The target is the epsilon subunit of ATP synthase CF1 from Eustigmatophyceae, possibly a single domain of it.

Target sequence: MLLKTKIIATNRTVEHKVQQAVLPTLSGEIGILPNHIPILTGLETGVVRLKIDGRWLPIIIVDGIAKVNNNELVLIVRILEEIQDLGEITLDQAKQALTEATEACTKATNPKDRLLATINFRRTLARYQALAFSANSSQI

Starting binder, a 64-residue minibinder and the first reference: SEEEYLRRLAEYIKRRYDEDKEEYDEKFGDGGDDDEEERRYFKEILEALKEAYDEALRRLRRAQ

Predicted starting complex, target first:
């Protein structure tokens, strides 16, 4: 049994039929299986994981909502990134970017800069986590 | 509470819809040669947000 999954972003829609989805919510990660009860919840910036043909596909999202109804999962997000959208960035480069984003958060002195630094940190963290997840999933 | 959570979620969805609708009108409101595929995606997100808002309101009414 598969769950119909659609992720809708500003200028892109991604569709998959999945065995399971794991979503980043305010209360932690939640798992969605086929025929899940109806839900409506907010999503945090982070990594959505979709299980397709026995393998996990990480998808980076920025802010959004998730709705489940009638065996269909719909995510409505501001930004969607897949690993191939990141170009040839290496795991080490993503880790360095995360270090720099962390430093920007500590150095921010006014509320506006701190907010922007925090948003960038969360997105950079999600990119690193997705790349690290993909690297560990590679058998070769 | 569930009522408070749903109220905040509905407010978030409405703000998101208003922001995206404004951007849509700025990008496509004057007509001309625009990217029909981008317009279609943007319309799809607006429709999805409207449906989610209606669902949030239905759930909020049940929680009250």
């Amino acid at each position: 049994m598969l769950l119909k999954t659609k992720i809708i972003a500003t200028n892109r829609t991604v569709e998959h039929k999945v065995q399971q989805a794991v979503l980043p919510t305010l209360s932690g990660e939640i798992g969605i299986l086929p025929n899940h009860i109806p839900i409506l919840t907010g999503l945090e910036t982070g990594v959505v994981r979709l299980k397709i043909d026995g393998r996990w596909l990480p998808i980076i999202i920025v802010d959004g909502i998730a709705k489940v109804n009638n065996n269909e999962l719909v995510l409505i997000v501001r930004i969607l990134e897949e690993i191939q959208d990141l170009g040839e960035i290496t795991l080490d480069q993503a880790k360095q970017a995360l270090t720099e984003a962390t430093e920007a958060c500590t150095k921010a002195t006014n509320p506006k800069d701190r907010l922007l630094a925090t948003i960038n940190f969360r997105r950079t963290l999600a990119r690193y986590q997705a790349l690290a997840f993909s690297a560990n999933s590679s058998q070769i | 509470s569930e009522e408070e959570y749903l109220r905040r979620l509905a407010e978030y969805i409405k703000r998101r819809y208003d922001e995206d609708k404004e951007e849509y009108d700025e990008k496509f409101g004057d007509g001309g040669d625009d990217d029909e595929e981008e317009r279609r995606y943007f319309k799809e997100i607006l429709e999805a947000l409207k449906e989610a808002y209606d669902e949030a309101l239905r759930r909020l009414r049940r929680a009250q």

The structures here were computed, and each mutation's effect was likewise inferred by comparing how a structure prediction model scored the interfaces, not measured in a laboratory.

Trial 1 tested L9R. L9 sits on the binder's first helix, where its side chain packed against L40 and T41 of the target. The predicted effect was strongly negative, and the reference was kept. The model did not settle on a placement for the variant, so R9's contacts cannot be read. The likely problem is that a charged side chain replaced a greasy one on a largely nonpolar patch.

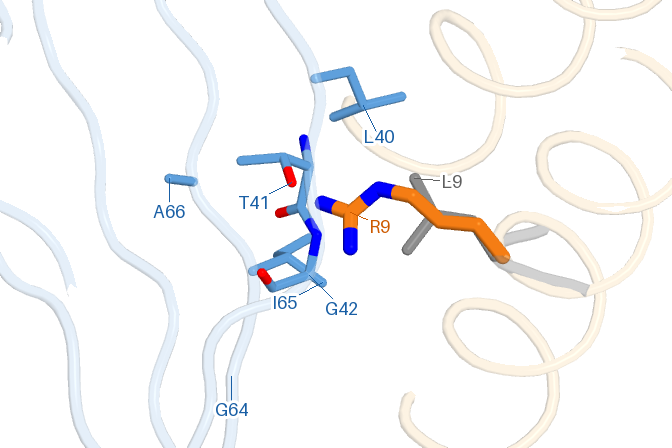
L9R on the binder, with the old side chain in gray, the new one in orange and the target's L40, T41, G42, G64, I65 and A66 in blue. Throughout, dashed lines are the polar contacts of just the one model drawn; the text counts only contacts that most of the models share.

Trial 2 returned to the same position with L9T, again replacing the leucine that covered the target's L40 and T41. Predicted affinity decreased, though less drastically than with arginine, and the mutation was not kept. T9 still touched the target's T41 but no longer L40. Elsewhere, binder Y12 gained a hydrogen bond to the backbone of the target's G64, and binder D20 a salt bridge with its R78, yet these did not rescue the prediction. Threonine is smaller and more polar than leucine, which probably left L40 less well covered.

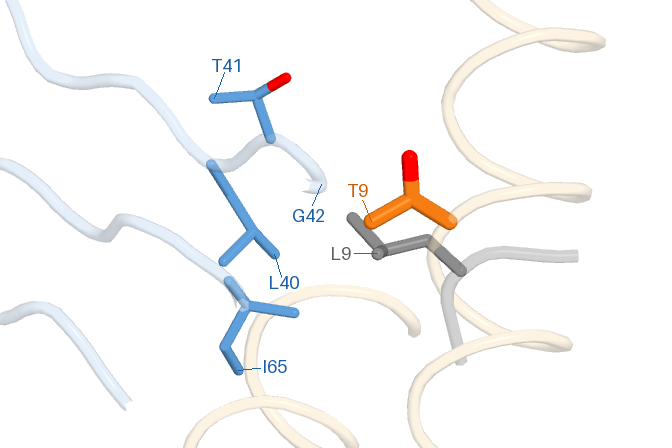
L9T on the binder, shown with the target's L40, T41, G42 and I65.

Trial 3 moved to the second helix with E44K. The binder's E44 formed a salt bridge with the target's K6, packed on its I8 and hydrogen-bonded to its T13. The modelled interface deteriorated, so E44 stayed. K44 made only slight contact with the target's T13. The mutation reversed the charge facing K6, so an attraction was probably lost and two positive groups left near each other.

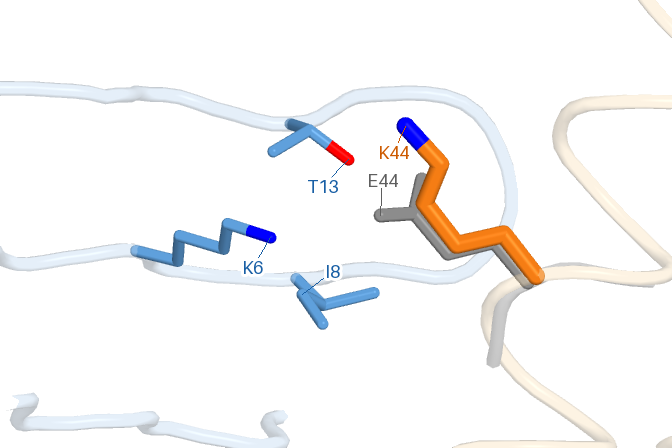
E44K on the binder, shown with the target's K6, I8 and T13.

Trial 4 combined two first-helix mutations, Y12E/R16K. Y12 hydrogen-bonded to the target's D63 and packed on D63 and I65. R16 hydrogen-bonded to the backbone of the target's V77 and lay along R78, despite the like charges. Predicted affinity fell sharply, and neither mutation was carried forward. With no dependable pose, the new contacts are unknown and the two effects cannot be separated. One plausible contributor is that E12 would bring a negative charge toward the negatively charged D63.

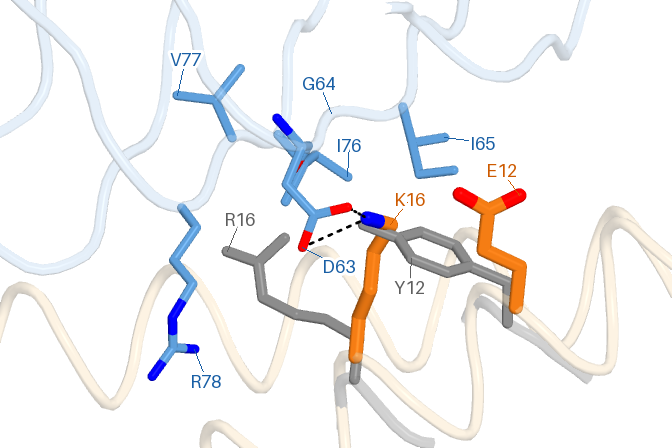
Y12E/R16K on the binder, shown with the target's D63, G64, I65, I76, V77 and R78.

Trial 5 paired L9V/R16Q. The leucine covered the target's L40 and T41, while the arginine reached the backbone of V77 and packed on R78. The predicted effect was again strongly negative, and the reference did not change. The model offered no reliable arrangement for either new side chain. Both replacements are shorter than the originals, so lost reach is a reasonable suspicion, but the pair does not show which one mattered more.

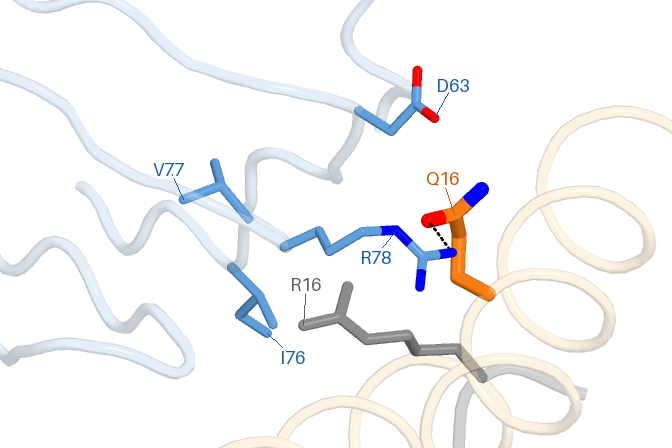
R16Q, from the L9V/R16Q pair on the binder, shown with the target's D63, I76, V77 and R78.

Trial 6 isolated position 16 with R16A, cutting the same arginine back to a single methyl group. The modelled interface deteriorated badly, and R16 was retained. No trustworthy pose emerged, so the contacts give no direct explanation. Still, alanine is too small to replace the arginine's cover over the target's R78 or its hydrogen bond to V77, which probably accounts for much of the loss.

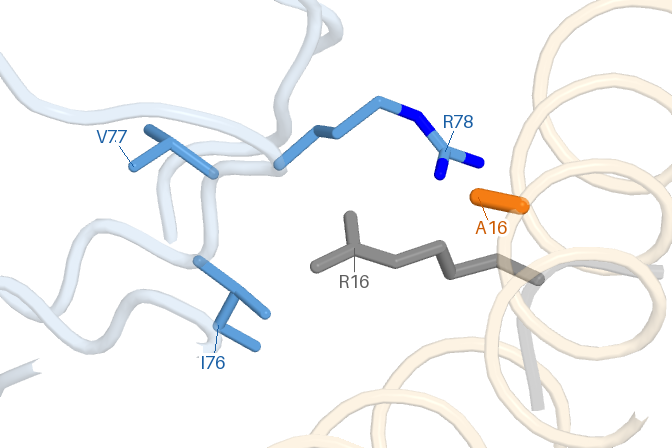
R16A on the binder, shown with the target's I76, V77 and R78.

Trial 7 tested L9S/E38I. L9 was the leucine resting on the target's L40 and T41; E38, at the second helix, came only marginally near the target's N11. Predicted affinity dropped heavily, and both mutations were set aside. The variant's placement was too uncertain to interpret. Serine is small and polar, a poor substitute for leucine beside L40, although E38I may also have contributed.

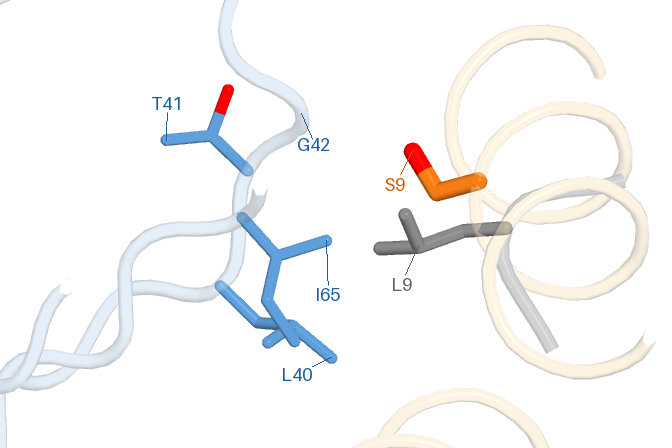
L9S, from the L9S/E38I pair on the binder, shown with the target's L40, T41, G42 and I65.

Trial 8 joined L9M/R59M. L9 had its usual contacts with the target's L40 and T41, and R59, late in the second helix, packed on I39 and L40. The predicted effect was close to neutral, and the reference stayed in place. M9 covered the target's L40, T41, G42 and I65, while M59 kept only L40. The binder's E51 lost its salt bridge with the target's K67. Methionine is also large and nonpolar, which may be why position 9 tolerated it, though the pair hides any opposing effects.

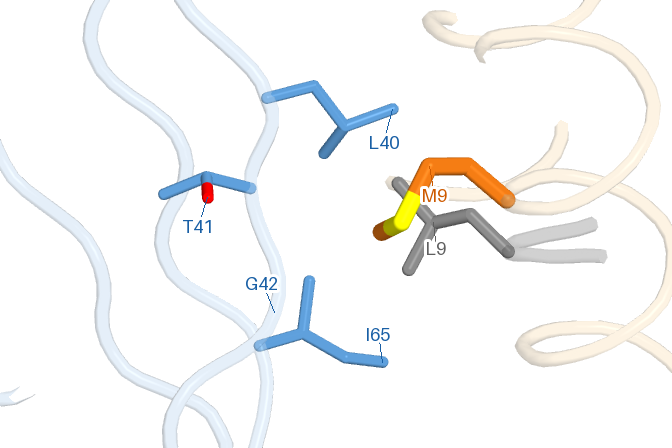
L9M, from the L9M/R59M pair on the binder, shown with the target's L40, T41, G42 and I65.

Trial 9 tried R16K/A56G. R16 held the backbone of the target's V77 and packed on R78, while A56 on the second helix made only fleeting contact with L40. The modelled interface deteriorated, and neither mutation was adopted. The binder shifted on the target. K16 now formed a salt bridge with D63, but L9 lost its packing on L40 and Y5 its hydrogen bond to the backbone of G42. The new charge pairing apparently did not make up for the change in pose, whose cause cannot be assigned to either mutation.

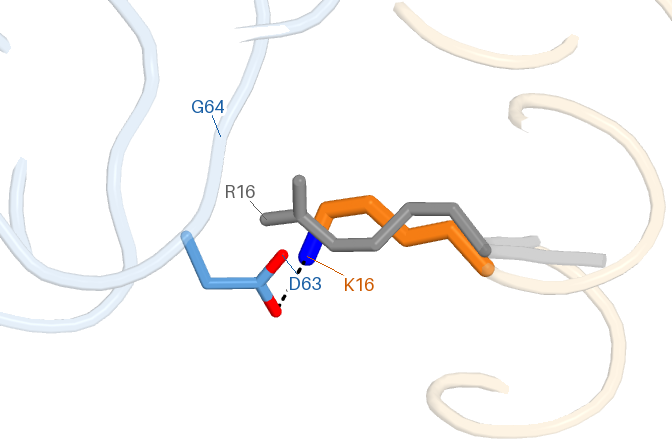
R16K, from the R16K/A56G pair, with the old binder laid onto the new pose and the target's D63 and G64 drawn.

Trial 10 tested R59D alone. The long side chain of R59 lay over the target's I39 and L40. Predicted affinity decreased, and R59 was kept. D59 made only a glancing contact with L40. Although binder D20 gained a salt bridge with the target's R78, the shorter, charged aspartate was probably a weaker cover for this nonpolar edge.

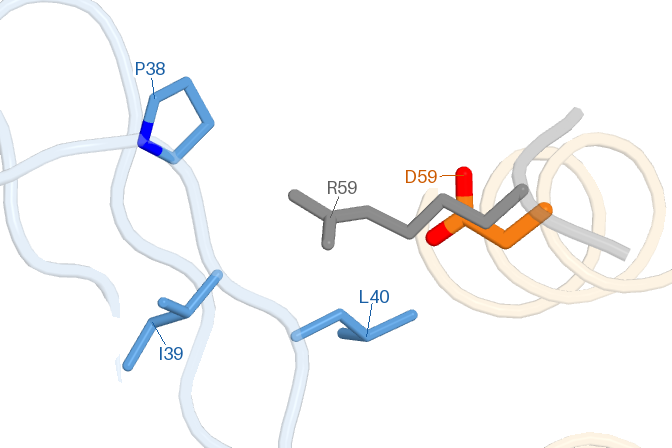
R59D on the binder, shown with the target's P38, I39 and L40.

Trial 11 combined Y12R/Y41N, one mutation on each helix. Y12 contacted the target's D63 and I65, and Y41 packed on N11, R12 and T13. The modelled interface improved, and both mutations were carried into a new reference. R12 formed salt bridges with the target's E44 and D63 and hydrogen-bonded to the backbone of L43 and G64. N41 hydrogen-bonded to the backbone of A9 and R12. A positive side chain suits the target's acidic pair at position 12, a likely source of some of the gain, but the share due to Y41N is unknown.

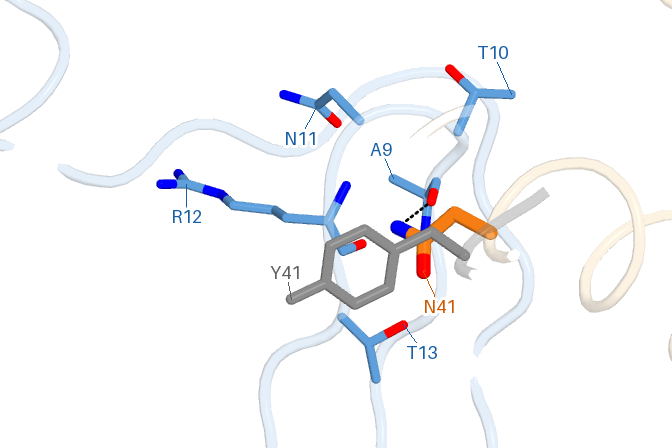
Y41N, from the Y12R/Y41N pair on the binder, shown with the target's A9, T10, N11, R12 and T13.

Trial 12 made I45V on that reference. I45, in the second helix, packed on the target's I8, A9 and T10. Predicted affinity increased, and I45V joined the carried-forward mutations. V45 touched the same three target residues, so the contact list does not explain the gain. The slightly smaller side chain may simply fit better there.

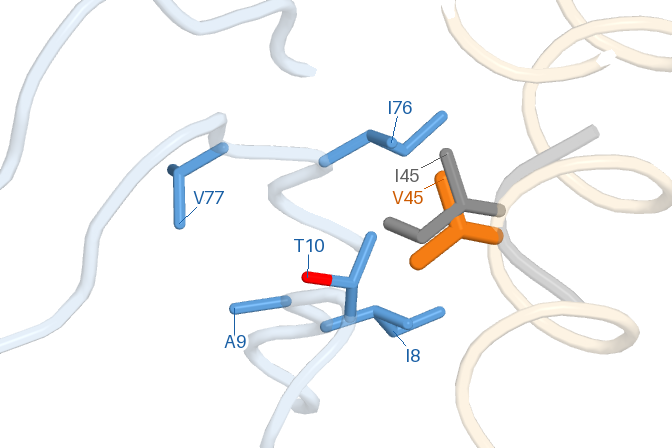
I45V on the binder, shown with the target's I8, A9, T10, I76 and V77.

Trial 13 introduced I13W/F42Y. I13, on the first helix, packed on the target's I65, and F42, on the second, packed on T10. The predicted effect was strongly negative, and the reference was left alone. W13 reached both L40 and I65, while Y42 still covered T10. However, the binder's L9 lost its contacts with L40 and T41, and Y5 its hydrogen bond to the backbone of G42. The bulky tryptophan may have displaced these neighbors, although the paired test cannot prove it.

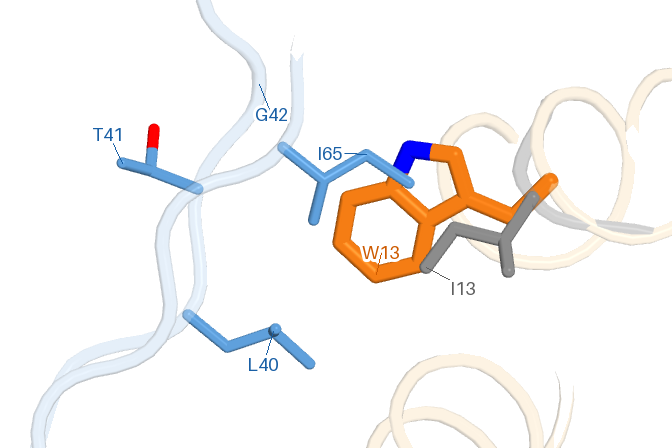
I13W, from the I13W/F42Y pair on the binder, shown with the target's L40, T41, G42 and I65.

Trial 14 examined R16M, now in the presence of R12, N41 and V45. R16 still hydrogen-bonded to the backbone of the target's V77 and packed against R78. Predicted affinity was essentially unchanged, and R16 remained in the reference. M16 packed on G64 and I65, and binder E23 formed a salt bridge with R78, while R59 lost its contacts with I39 and L40. Methionine removes the like charge near R78 but also the arginine's hydrogen bond, so gains and losses may have balanced.

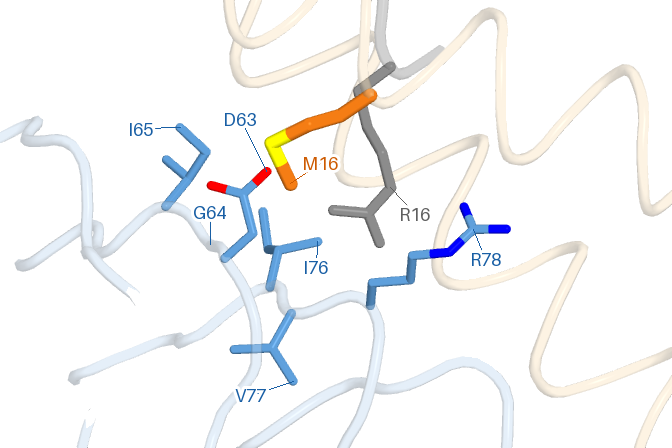
R16M on the binder, shown with the target's D63, G64, I65, I76, V77 and R78.

Trial 15 repeated that change within R16M/G32K/E55D. R16 had the V77 and R78 contacts just described, G32 in the binder's loop had no stable target contact, and E55 on the second helix packed on L40. The modelled interface was again about level with the reference, which stood. M16 packed on D63, G64 and I65; K32 found no lasting partner. D55 kept L40 and added a salt bridge with the target's K67, but E51 lost its own bond to K67. That exchange of one acidic partner for another may help explain the small net effect.

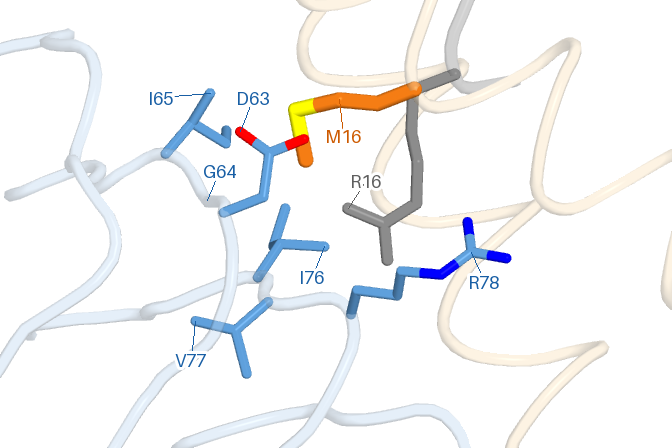
R16M, from the R16M/G32K/E55D set on the binder, shown with the target's D63, G64, I65, I76, V77 and R78.

Trial 16 tested R16M/D20V/F42Y. R16 contacted the target's V77 and R78, D20 just reached R78, and F42 packed on T10. Predicted affinity increased, and all three mutations entered the reference. M16 packed on G64, V77 and R78, V20 packed on R78, and Y42 retained T10. Because R16M alone had been about neutral, the gain probably depended on D20V, F42Y or the combination. Nonpolar V20 may have added useful cover along the side chain of R78.

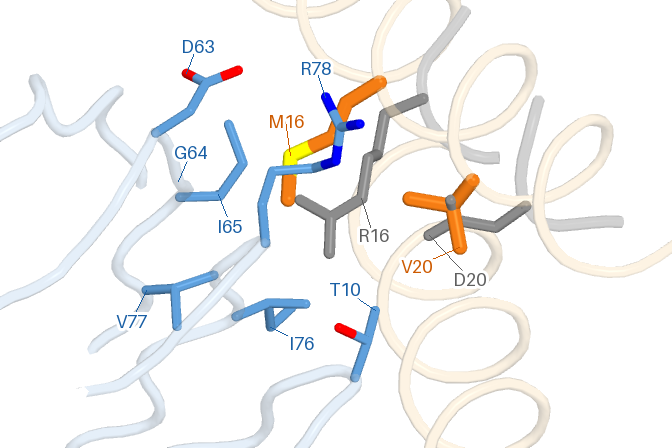
R16M and D20V, from the R16M/D20V/F42Y set on the binder, shown with the target's T10, D63, G64, I65, I76, V77 and R78.

Trial 17 tested E44D/E55D. The binder's E44 engaged the target's K6, I8 and T13, while E55 packed on L40. The predicted effect was negligible, and both glutamates stayed. D44 made only a light contact with I8, whereas D55 kept L40 and formed a salt bridge with K67. The new bond may have offset the contacts lost at position 44, which retained its negative charge but had a shorter reach.

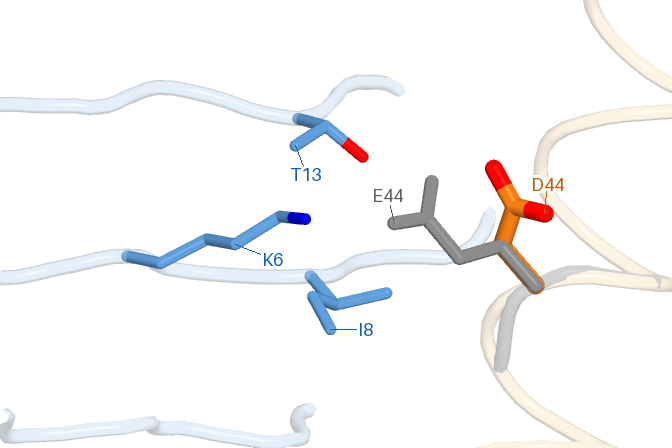
E44D, from the E44D/E55D pair on the binder, shown with the target's K6, I8 and T13.

The best design overall was therefore the reference set in trial 16, carrying Y12R, R16M, D20V, Y41N, F42Y and I45V. Its predicted affinity was far higher than that of the starting binder.

Best design: SEEEYLRRLAERIKRMYDEVKEEYDEKFGDGGDDDEEERRNYKEVLEALKEAYDEALRRLRRAQ

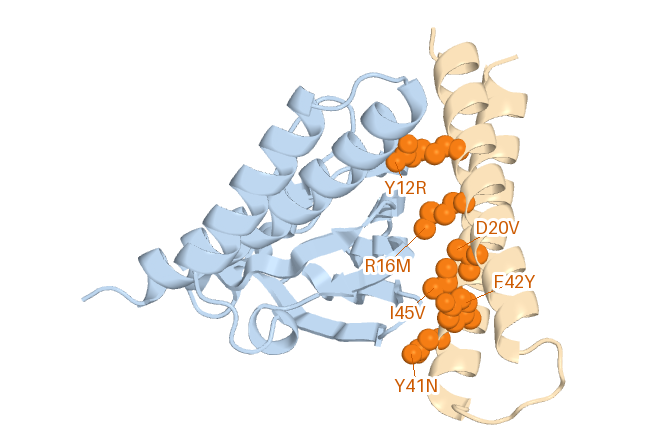
The whole complex, with the target in pale blue, the binder in pale orange and the side chains that differ from the start as orange spheres.

Taken together, the predictions favored a nonpolar first-helix core against the target's L40, T41 and I65. Position 9 wanted a large, greasy side chain: leucine served well and methionine was tolerated in a pair, while arginine and threonine each lowered predicted affinity alone. Serine and valine also appeared in losing pairs. At position 13, isoleucine was the safer choice, with tryptophan suspect but not tested by itself.

Beside the target's acidic E44 and D63, position 12 favored a positive charge. Arginine came with a gain and glutamate with a large loss, though both had companion mutations. Position 16 needed length: alanine failed alone, and methionine became acceptable once the surrounding design had changed. Lysine and glutamine fared poorly there, but only in pairs. Near the target's R78, a nonpolar residue at position 20 looked promising alongside the acidic E19 and E23.

On the second helix, position 44 favored a negative charge facing the target's K6, and lysine was best avoided. Valine suited position 45 against I8, A9 and T10, while asparagine at 41 and tyrosine at 42 belonged to improved combinations without being proven individually. An acidic residue at 51 or 55 could pair with K67. At position 59, a long side chain looked safer than aspartate over I39 and L40. More broadly, a new salt bridge was no guarantee of a better prediction when packing elsewhere was lost.